Engineer: The target is PTS sorbose transporter subunit IIC from Bacillaceae, possibly a single domain of it: MKVQVLKPVFAETASQLVNTASRFPETILLRKEHWVVDAKSLLGVLALSLQPGQTLEITVENGELEGIKEAFLSLDLFKKA

The starting antibody Fv, numbered sequentially along each of VH and VL, is: VH: QVQLVQSGAEVKKPGSSVKVSCKASGGSFRNYSFSWVRQAPGQGLEWMGWIVVIYGVTNYAQKFQGRVIITADESSNTAYMELNSLKSEDTAVYYCAKERQNTIGGVLIYRFSALDIWGQGTMVTVSS VL: DIVLTQTPLSLPVSLGDQASISCRSSQSLVDGNFGNQLHWYLQKPGQSPKLLIYKASNRASGVPDRFSGSGSGTDFTLKISRVEAEDLGVYFCSQSSASKPRTFGAGTKLELK

Folding the sequences together gives this model.
Amino acid sequence: MKVQVLKPVFAETASQLVNTASRFPETILLRKEHWVVDAKSLLGVLALSLQPGQTLEITVENGELEGIKEAFLSLDLFKKA
Amino acid sequence: QVQLVQSGAEVKKPGSSVKVSCKASGGSFRNYSFSWVRQAPGQGLEWMGWIVVIYGVTNYAQKFQGRVIITADESSNTAYMELNSLKSEDTAVYYCAKERQNTIGGVLIYRFSALDIWGQGTMVTVSS
Amino acid sequence: DIVLTQTPLSLPVSLGDQASISCRSSQSLVDGNFGNQLHWYLQKPGQSPKLLIYKASNRASGVPDRFSGSGSGTDFTLKISRVEAEDLGVYFCSQSSASKPRTFGAGTKLELK
Repeated sequence: MKVQVLKPVFAETASQLVNTASRFPETILLRKEHWVVDAKSLLGVLALSLQPGQTLEITVENGELEGIKEAFLSLDLFKKA
Repeated sequence: QVQLVQSGAEVKKPGSSVKVSCKASGGSFRNYSFSWVRQAPGQGLEWMGWIVVIYGVTNYAQKFQGRVIITADESSNTAYMELNSLKSEDTAVYYCAKERQNTIGGVLIYRFSALDIWGQGTMVTVSS
Repeated sequence: DIVLTQTPLSLPVSLGDQASISCRSSQSLVDGNFGNQLHWYLQKPGQSPKLLIYKASNRASGVPDRFSGSGSGTDFTLKISRVEAEDLGVYFCSQSSASKPRTFGAGTKLELK
């Protein structure tokens, strides 16, 4: 799923993203071009330094993306690109 | 300590495919990322794509999108690059190269970096 | 795409000379907390490239201290304080920006006069 970032992902919003990802057993990846981060890694998410207007790809290994899509979109951090 | 050994030279006809192997020895293959870079005779270096082994994530240069497939096999510690629909312009030496690892707070960060270890190269000649 | 322009393309030297090679980037190569994503490689005749300098100024393992890198943003320099016969070959700069395809400079051939 390709999304656009709506808000800076830092501090509390980064924790909300990681907590949401951690509810699922699947591996969830945040892909910012040639940089790949596990969505369950707080240090990895912070290192991405996501800013409004940036594009991001959210992918799931060996699992259903639809339930995870809904959870991530409900955070109000992203919109579909 | 890490070494990359590539498969031998190949001669191919236009329209065929080639699959080059890159076997890593030493280190922790699962944690590596690799780029594939080619060099036509007398020419500079051209990046083709990369793979993050642990996740199987790939990105390809737009020029090769749809023709290149990069894979990795953890059981054999080998990365592969397959180039399809070969043309005479694809005559080159093909290199695999390992991305230098980055860490933040002891956690591996998988991103583009310097290419710190290179394979010996594989000459692929495309002629009729 | 990020264009890297190397100058000179050919650098004739005598052994023992100081050598200086420039690489200019079409965009800043500062990549957040990862610093300047500019690297230098040497390709000796018949060999694969070998990493010399990463992140503008860090020598790779086993690289002699006569090699030094400097610069930031868009302008970078590789210097060799005293050229030895084993230093002859083609020098490439390359960038590893996370947001763009990897690219290389056209190369600088360091050769004897």

Analyst: All the structures and binding outcomes here are computed predictions, not measurements.

Engineer: What does VL Ala98Gln, in CDR-L3, do?

Analyst: It is predicted to be very harmful. Alanine rests against target Trp35 while its backbone hydrogen-bonds to target His34. With glutamine, the complex has no reliable placement. A flexible polar side chain may be a poor fit beside the tryptophan ring.

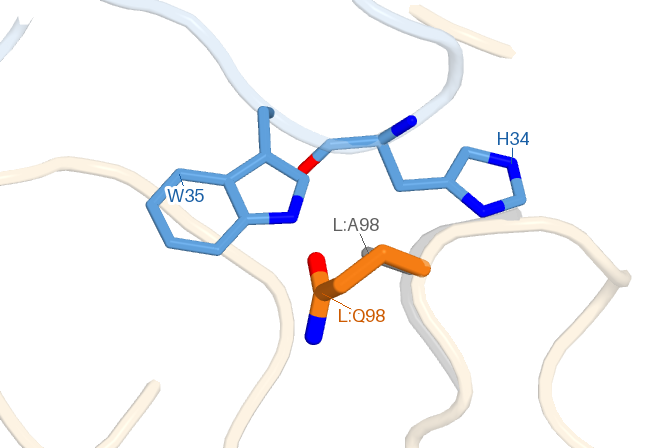
VL Ala98Gln beside target His34 and Trp35, with the old side chain gray, the new one orange and target residues blue. These views use one predicted model apiece and draw its polar contacts as dashes; a bond that most other predictions lack is treated as absent in the text.

Engineer: And VH Trp50Leu, in CDR-H2?

Analyst: This is also predicted to be very harmful. The tryptophan lies against target His34, and the leucine variant cannot be positioned with confidence. The histidine probably benefits from a broad, flat neighbor, which leucine cannot supply.

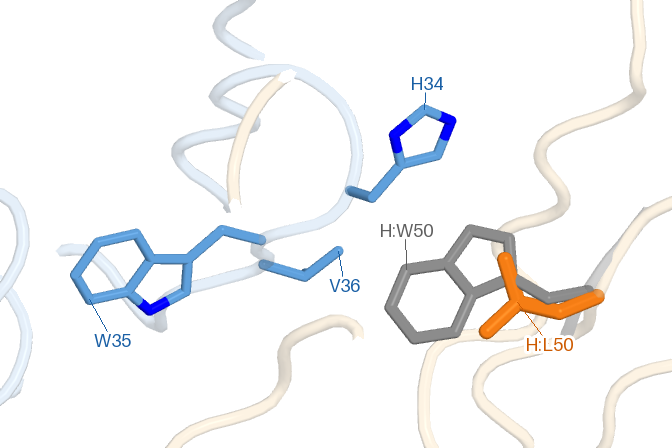
VH Trp50Leu, overlaid on the earlier design's pose, with target His34, Trp35 and Val36.

Engineer: How does VL Phe34Tyr fare in CDR-L1?

Analyst: The replacement is predicted to be harmful. Phenylalanine presses on target Trp35, whereas tyrosine leaves the binding arrangement uncertain. The only addition is a hydroxyl, so the site may lack room or a polar partner for it.

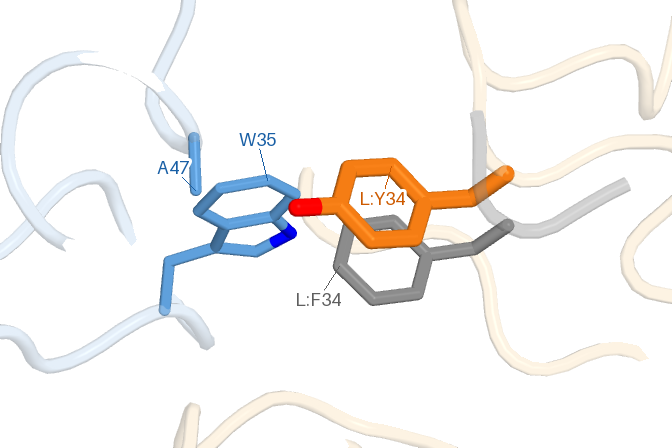
VL Phe34Tyr with target Trp35 and Ala47.

Engineer: What about VH Ile104Val, in CDR-H3, together with VL Ala98Gln?

Analyst: The pair is predicted to be very harmful. VH Ile104 only grazes the target's helical Leu43 and Ala47, while VL Ala98 meets target His34 and Trp35. No dependable complex emerges. Glutamine alone has that effect, so we learn little about valine.

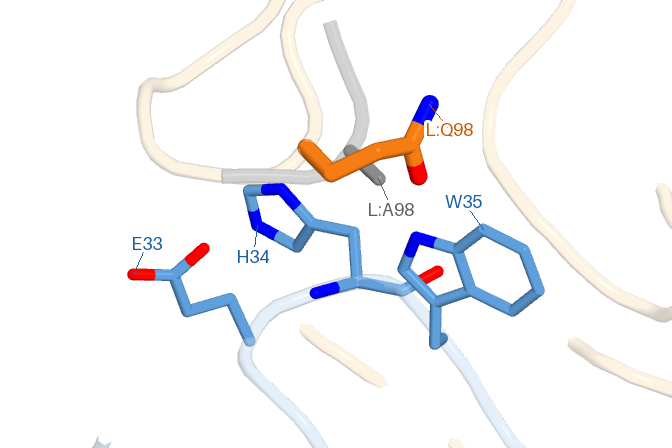
VL Ala98Gln with target Glu33, His34 and Trp35.

Engineer: Suppose the replacement is VL Ala98Tyr?

Analyst: That is predicted to be very helpful, and it becomes the best design so far. Tyrosine keeps alanine's backbone hydrogen bonds to target His34 and its contact with Trp35. It also reaches target Lys32, both lying against it and hydrogen-bonding to it. A rigid ring with a polar tip plausibly suits a patch made of a tryptophan and a lysine's long carbon chain.

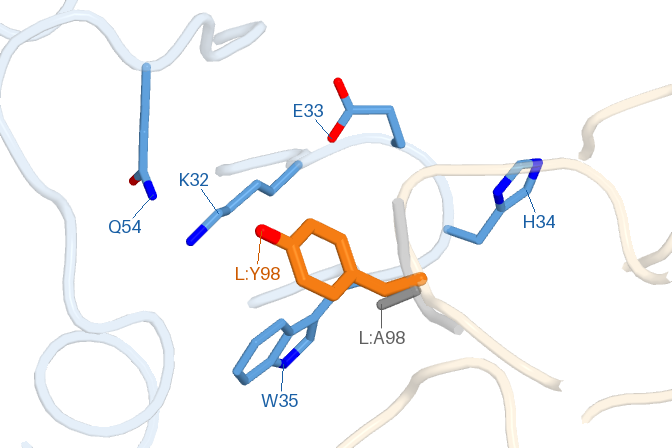
VL Ala98Tyr among target Lys32, Glu33, His34, Trp35 and Gln54.

Engineer: Building on that, what do VH Ile54Lys and VH Tyr55Trp do in CDR-H2?

Analyst: Together they are predicted to be helpful, and both join the best design so far. At VH 54, neither residue touches the target consistently. At VH 55, tryptophan keeps tyrosine's contacts with target Leu29 and Val36 and trades Thr27 for Asp38. VH Val107 also settles against target Leu43. The larger ring may cover the strands better, but neither replacement can be credited alone.

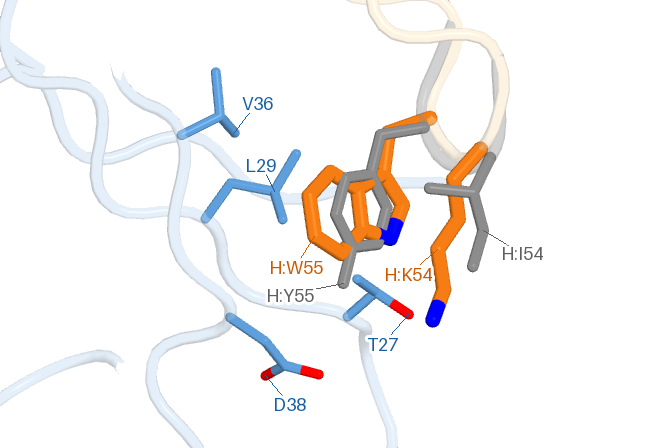
VH Tyr55Trp and Ile54Lys with target Thr27, Leu29, Val36 and Asp38.

Engineer: What happens with VH Phe112Glu, in CDR-H3?

Analyst: It is predicted to be very harmful. Phenylalanine sits against target His34, and their backbones share a hydrogen bond. Glutamate still touches the histidine and forms a different hydrogen bond with it, but the backbone pairing goes. Placing a charge in this largely aromatic pocket probably costs more than the new bond repays.

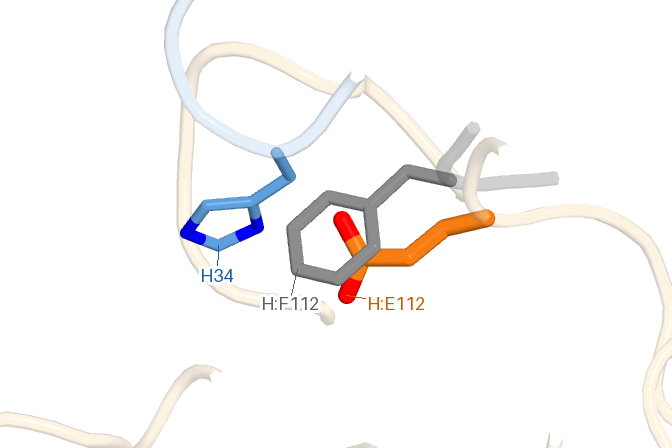
VH Phe112Glu next to target His34.

Engineer: And VL Pro101Ser, in CDR-L3?

Analyst: This trial is predicted to be very harmful. Proline only brushes target His34, and serine has no lasting contact. Yet VH Trp50 and Asn59 come away from His34, and VH Phe112 loses its backbone bond to it. VH Arg111 now engages the histidine and VH Ile104 meets target Ala47, without making up the loss. Proline's rigidity likely helps shape the pocket.

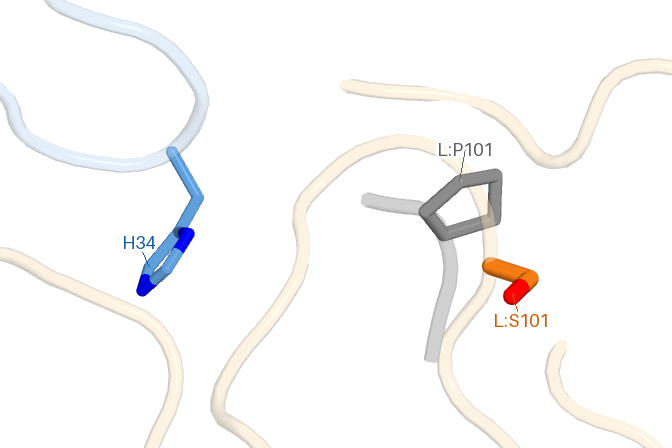
VL Pro101Ser near target His34.

Engineer: How about VH Phe112Asp?

Analyst: Aspartate is predicted to be harmful, though less so than glutamate. It preserves phenylalanine's backbone bond and contact with target His34, and adds a hydrogen bond to it. VL Tyr98 gains contact with His34 and shows its intermittent bond to target Lys32, while VH Asn59 loses its bond to target Arg31. Both acids fare poorly, suggesting that this position prefers a nonpolar side chain.

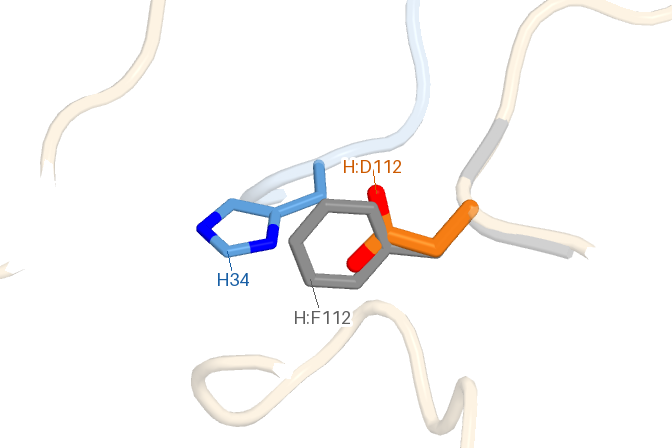
VH Phe112Asp next to target His34.

Engineer: What does VL Tyr98Leu do?

Analyst: The change is predicted to be very harmful. Leucine retains the backbone bonds to target His34 and still touches Trp35, but no longer reaches Lys32. Hydrophobicity alone seems insufficient, and tyrosine's length and flat ring probably matter.

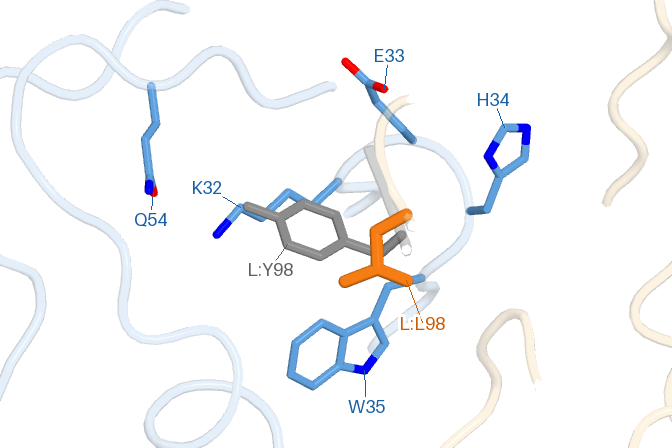
VL Tyr98Leu among target Lys32, Glu33, His34, Trp35 and Gln54.

Engineer: And VL Tyr98Gln combined with VL Ser99Ala?

Analyst: That combination is predicted to be very harmful. Glutamine holds the backbone bonds to target His34 but gives up tyrosine's contacts with Lys32 and Trp35. Serine skims target Glu33 and His34, and alanine only Glu33. Losing the ring is a likely cause, although the alanine may contribute.

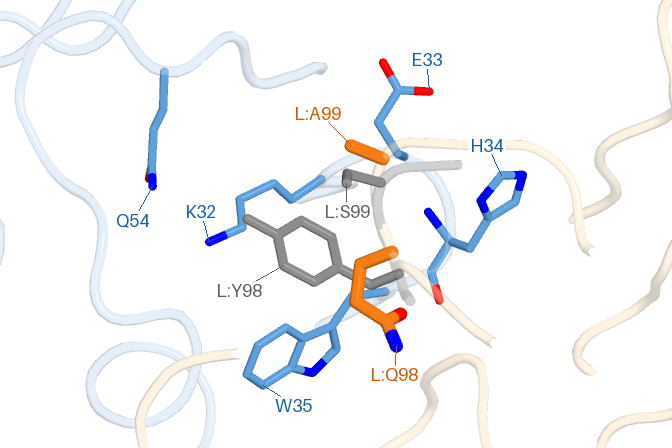
VL Tyr98Gln and Ser99Ala with target Lys32, Glu33, His34, Trp35 and Gln54.

Engineer: What comes of VH Arg111Ala, in CDR-H3?

Analyst: It is predicted to be harmful. Both side chains touch target Trp35. With alanine, VL Asn33 also meets Trp35, and VL Tyr98 adds contact with target His34 and a bond to Lys32. These contacts don't explain the decline, though arginine may simply cover more of the tryptophan.

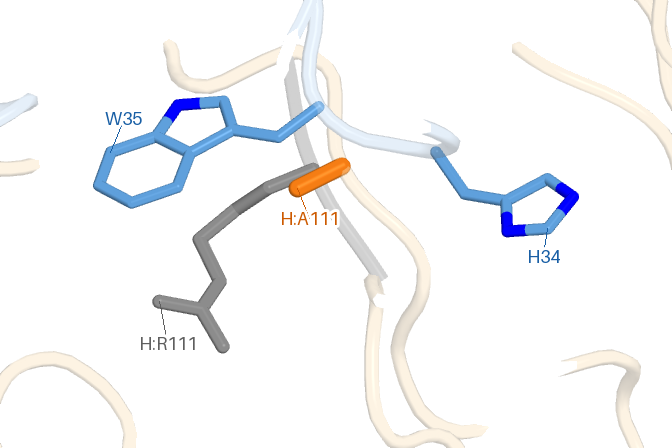
VH Arg111Ala with target His34 and Trp35.

Engineer: What about VL Ser99Gly on its own?

Analyst: Glycine is predicted to be very harmful. Serine makes only glancing contact with target Glu33 and His34, yet without it the antibody has no convincing position on the target. Glycine may loosen the backbone between VL Tyr98 and Lys100, both of which hydrogen-bond to His34.

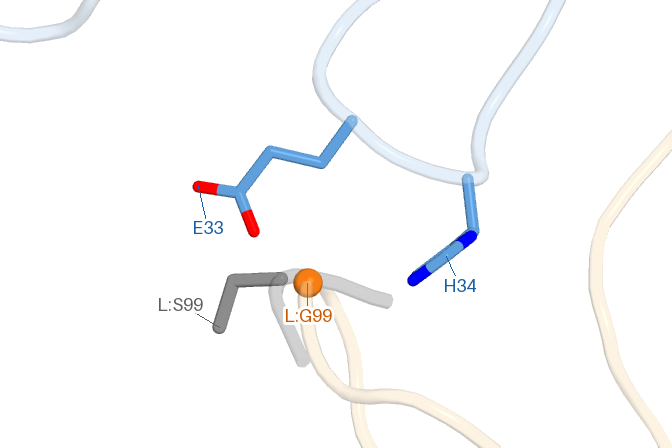
VL Ser99Gly near target Glu33 and His34.

Engineer: And VL Phe34Leu with VL Ser99Pro?

Analyst: These two are predicted to be very harmful together. The phenylalanine lies on target Trp35, and the serine is at the edge of target Glu33 and His34. The variant's placement is unresolved. Leucine removes a ring and proline constrains the backbone, so either could be responsible.

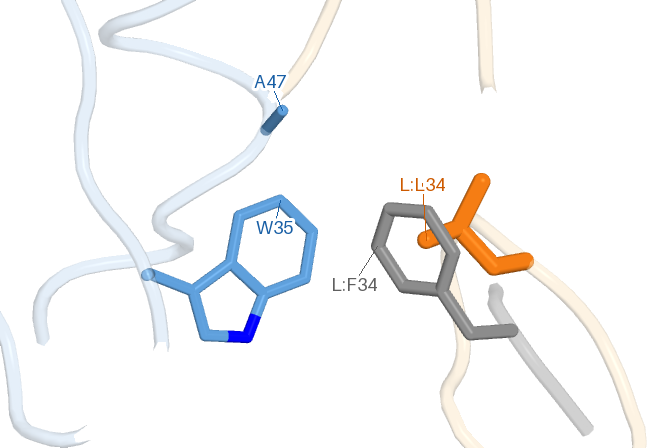
VL Phe34Leu with target Trp35 and Ala47.

Engineer: How does VH Trp55Tyr fare alongside VH Phe112Leu?

Analyst: The pair is predicted to be harmless, with about the same result, so the best design so far stays. Tyrosine touches target Thr27 and Leu29, where tryptophan covers Leu29, Val36 and Asp38. Leucine keeps phenylalanine's contact and backbone bond with target His34, while VH Asn59 loses its bond to target Arg31. Nonpolar bulk may be enough at VH 112, although the replacements could be offsetting each other.

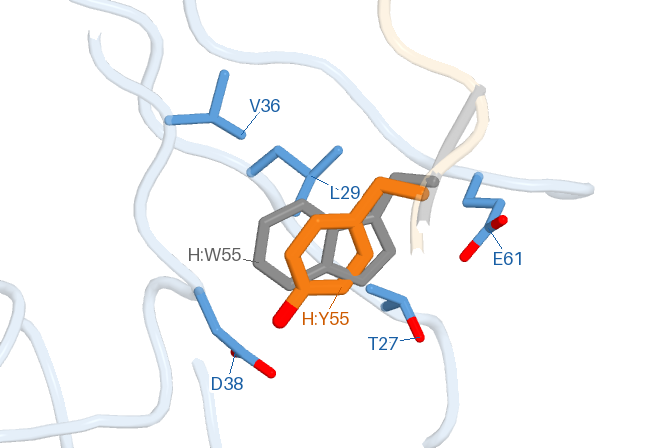
VH Trp55Tyr with target Thr27, Leu29, Val36, Asp38 and Glu61.

Engineer: What does VH Asn59Ala do in CDR-H2?

Analyst: It is predicted to be helpful and is carried into the best design so far. Asparagine hydrogen-bonds to target Arg31 and leans on His34, whereas alanine hardly reaches either. The contacts don't account for the gain. Perhaps the smaller side chain eases crowding, or avoids the cost of stripping water from an amide.

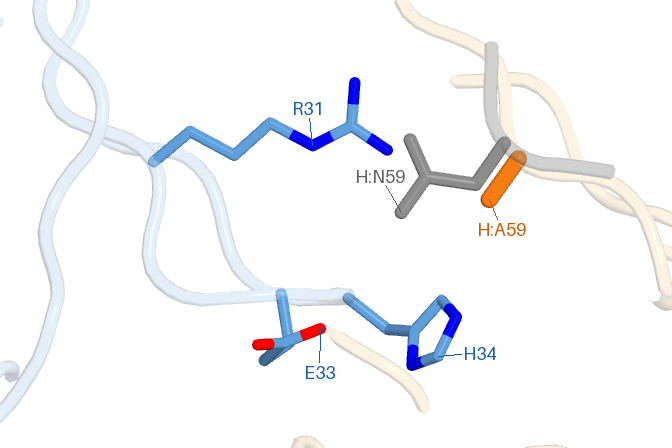
VH Asn59Ala with target Arg31, Glu33 and His34.

Engineer: What about VH Phe112Asn with VL Tyr98Asp?

Analyst: This pairing is predicted to be very harmful. VH Phe112 lies against target His34, and VL Tyr98 spans target Lys32 and Trp35. With small polar residues in their place, no trustworthy arrangement is found. That fits the apparent need for ring or nonpolar surface, though the two effects can't be separated.

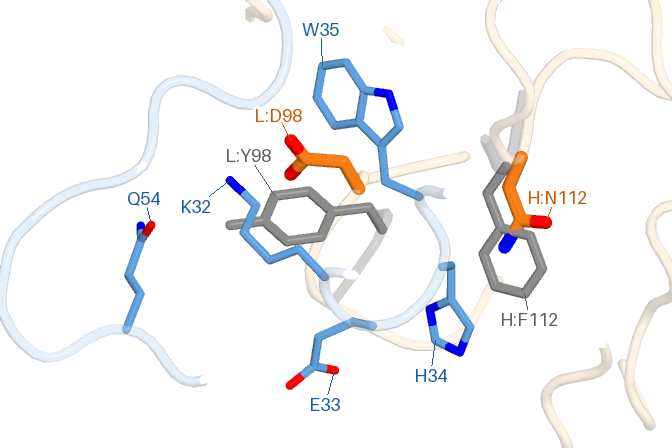
VL Tyr98Asp and VH Phe112Asn with target Lys32, Glu33, His34, Trp35 and Gln54.

Engineer: And VH Thr58Trp, in CDR-H2?

Analyst: It is predicted to be very harmful. Threonine hydrogen-bonds to target Arg31 through its backbone, and with tryptophan the binding mode becomes unclear. The contacts offer no direct explanation, but the bulky ring might disturb the antibody's own structure there.

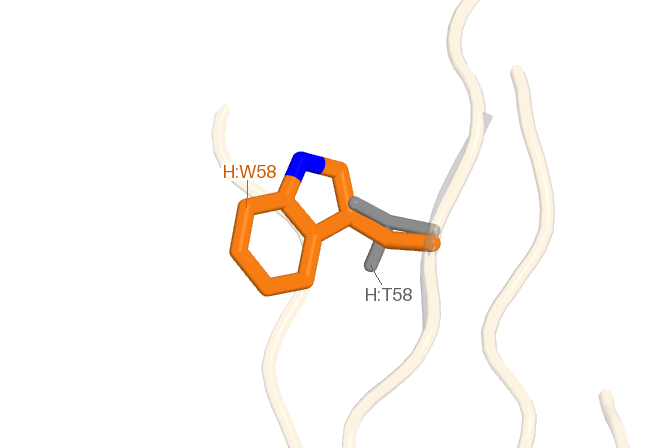
VH Thr58Trp, overlaid on the earlier design's pose, with no target residue near enough to be drawn.

Engineer: Which design is best overall?

Analyst: The one carrying VH Ile54Lys, VH Tyr55Trp, VH Asn59Ala and VL Ala98Tyr. It is predicted to bind far better than the start, with a confidently modelled interface. Its sequence is: VH: QVQLVQSGAEVKKPGSSVKVSCKASGGSFRNYSFSWVRQAPGQGLEWMGWIVVKWGVTAYAQKFQGRVIITADESSNTAYMELNSLKSEDTAVYYCAKERQNTIGGVLIYRFSALDIWGQGTMVTVSS VL: DIVLTQTPLSLPVSLGDQASISCRSSQSLVDGNFGNQLHWYLQKPGQSPKLLIYKASNRASGVPDRFSGSGSGTDFTLKISRVEAEDLGVYFCSQSSYSKPRTFGAGTKLELK

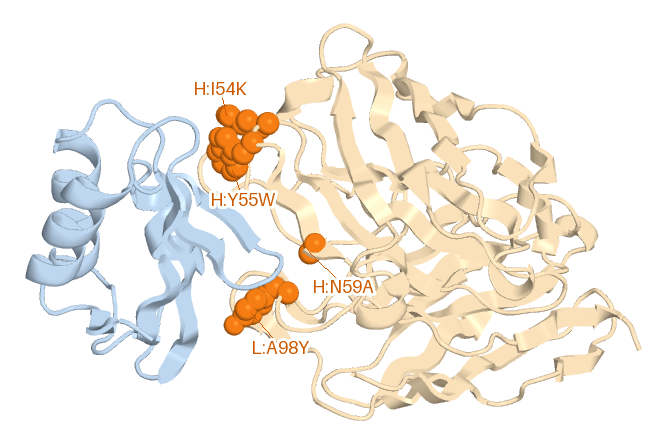
The whole final complex, with the target pale blue, the binder pale orange and side chains that differ from the start as orange spheres.

Engineer: So what does this target want from a binder?

Analyst: The predictions favor enclosing target His34 and Trp35 in mostly aromatic side chains. His34 is held by tryptophan at VH 50 and a bulky nonpolar residue at VH 112, where phenylalanine serves and leucine may. Trp35 is covered by VL Phe34, VH Ile109, the long side chain of VH Arg111 and tyrosine at VL 98. That tyrosine also reaches target Lys32 and gives the largest predicted gain.

Backbone hydrogen bonds align the site, running from VH Phe112, VL Tyr98 and VL Lys100 to target His34, from VH Tyr110 to target Val36, and from VH Thr58 to target Arg31. Along the target's strands, the predictions favor an aromatic residue at VH 55 over Leu29, with VH Val57 against Arg31 and Val36, and a small alanine at VH 59. VH Val107 adds nonpolar contact with target Leu43.

They argue against acids at VH 112, glutamine or leucine at VL 98, leucine at VH 50, an added hydroxyl at VL 34, alanine at VH 111 and tryptophan at VH 58. They also favor keeping VL Ser99 and Pro101, which hardly touch the target but appear to hold CDR-L3 in shape around its His34.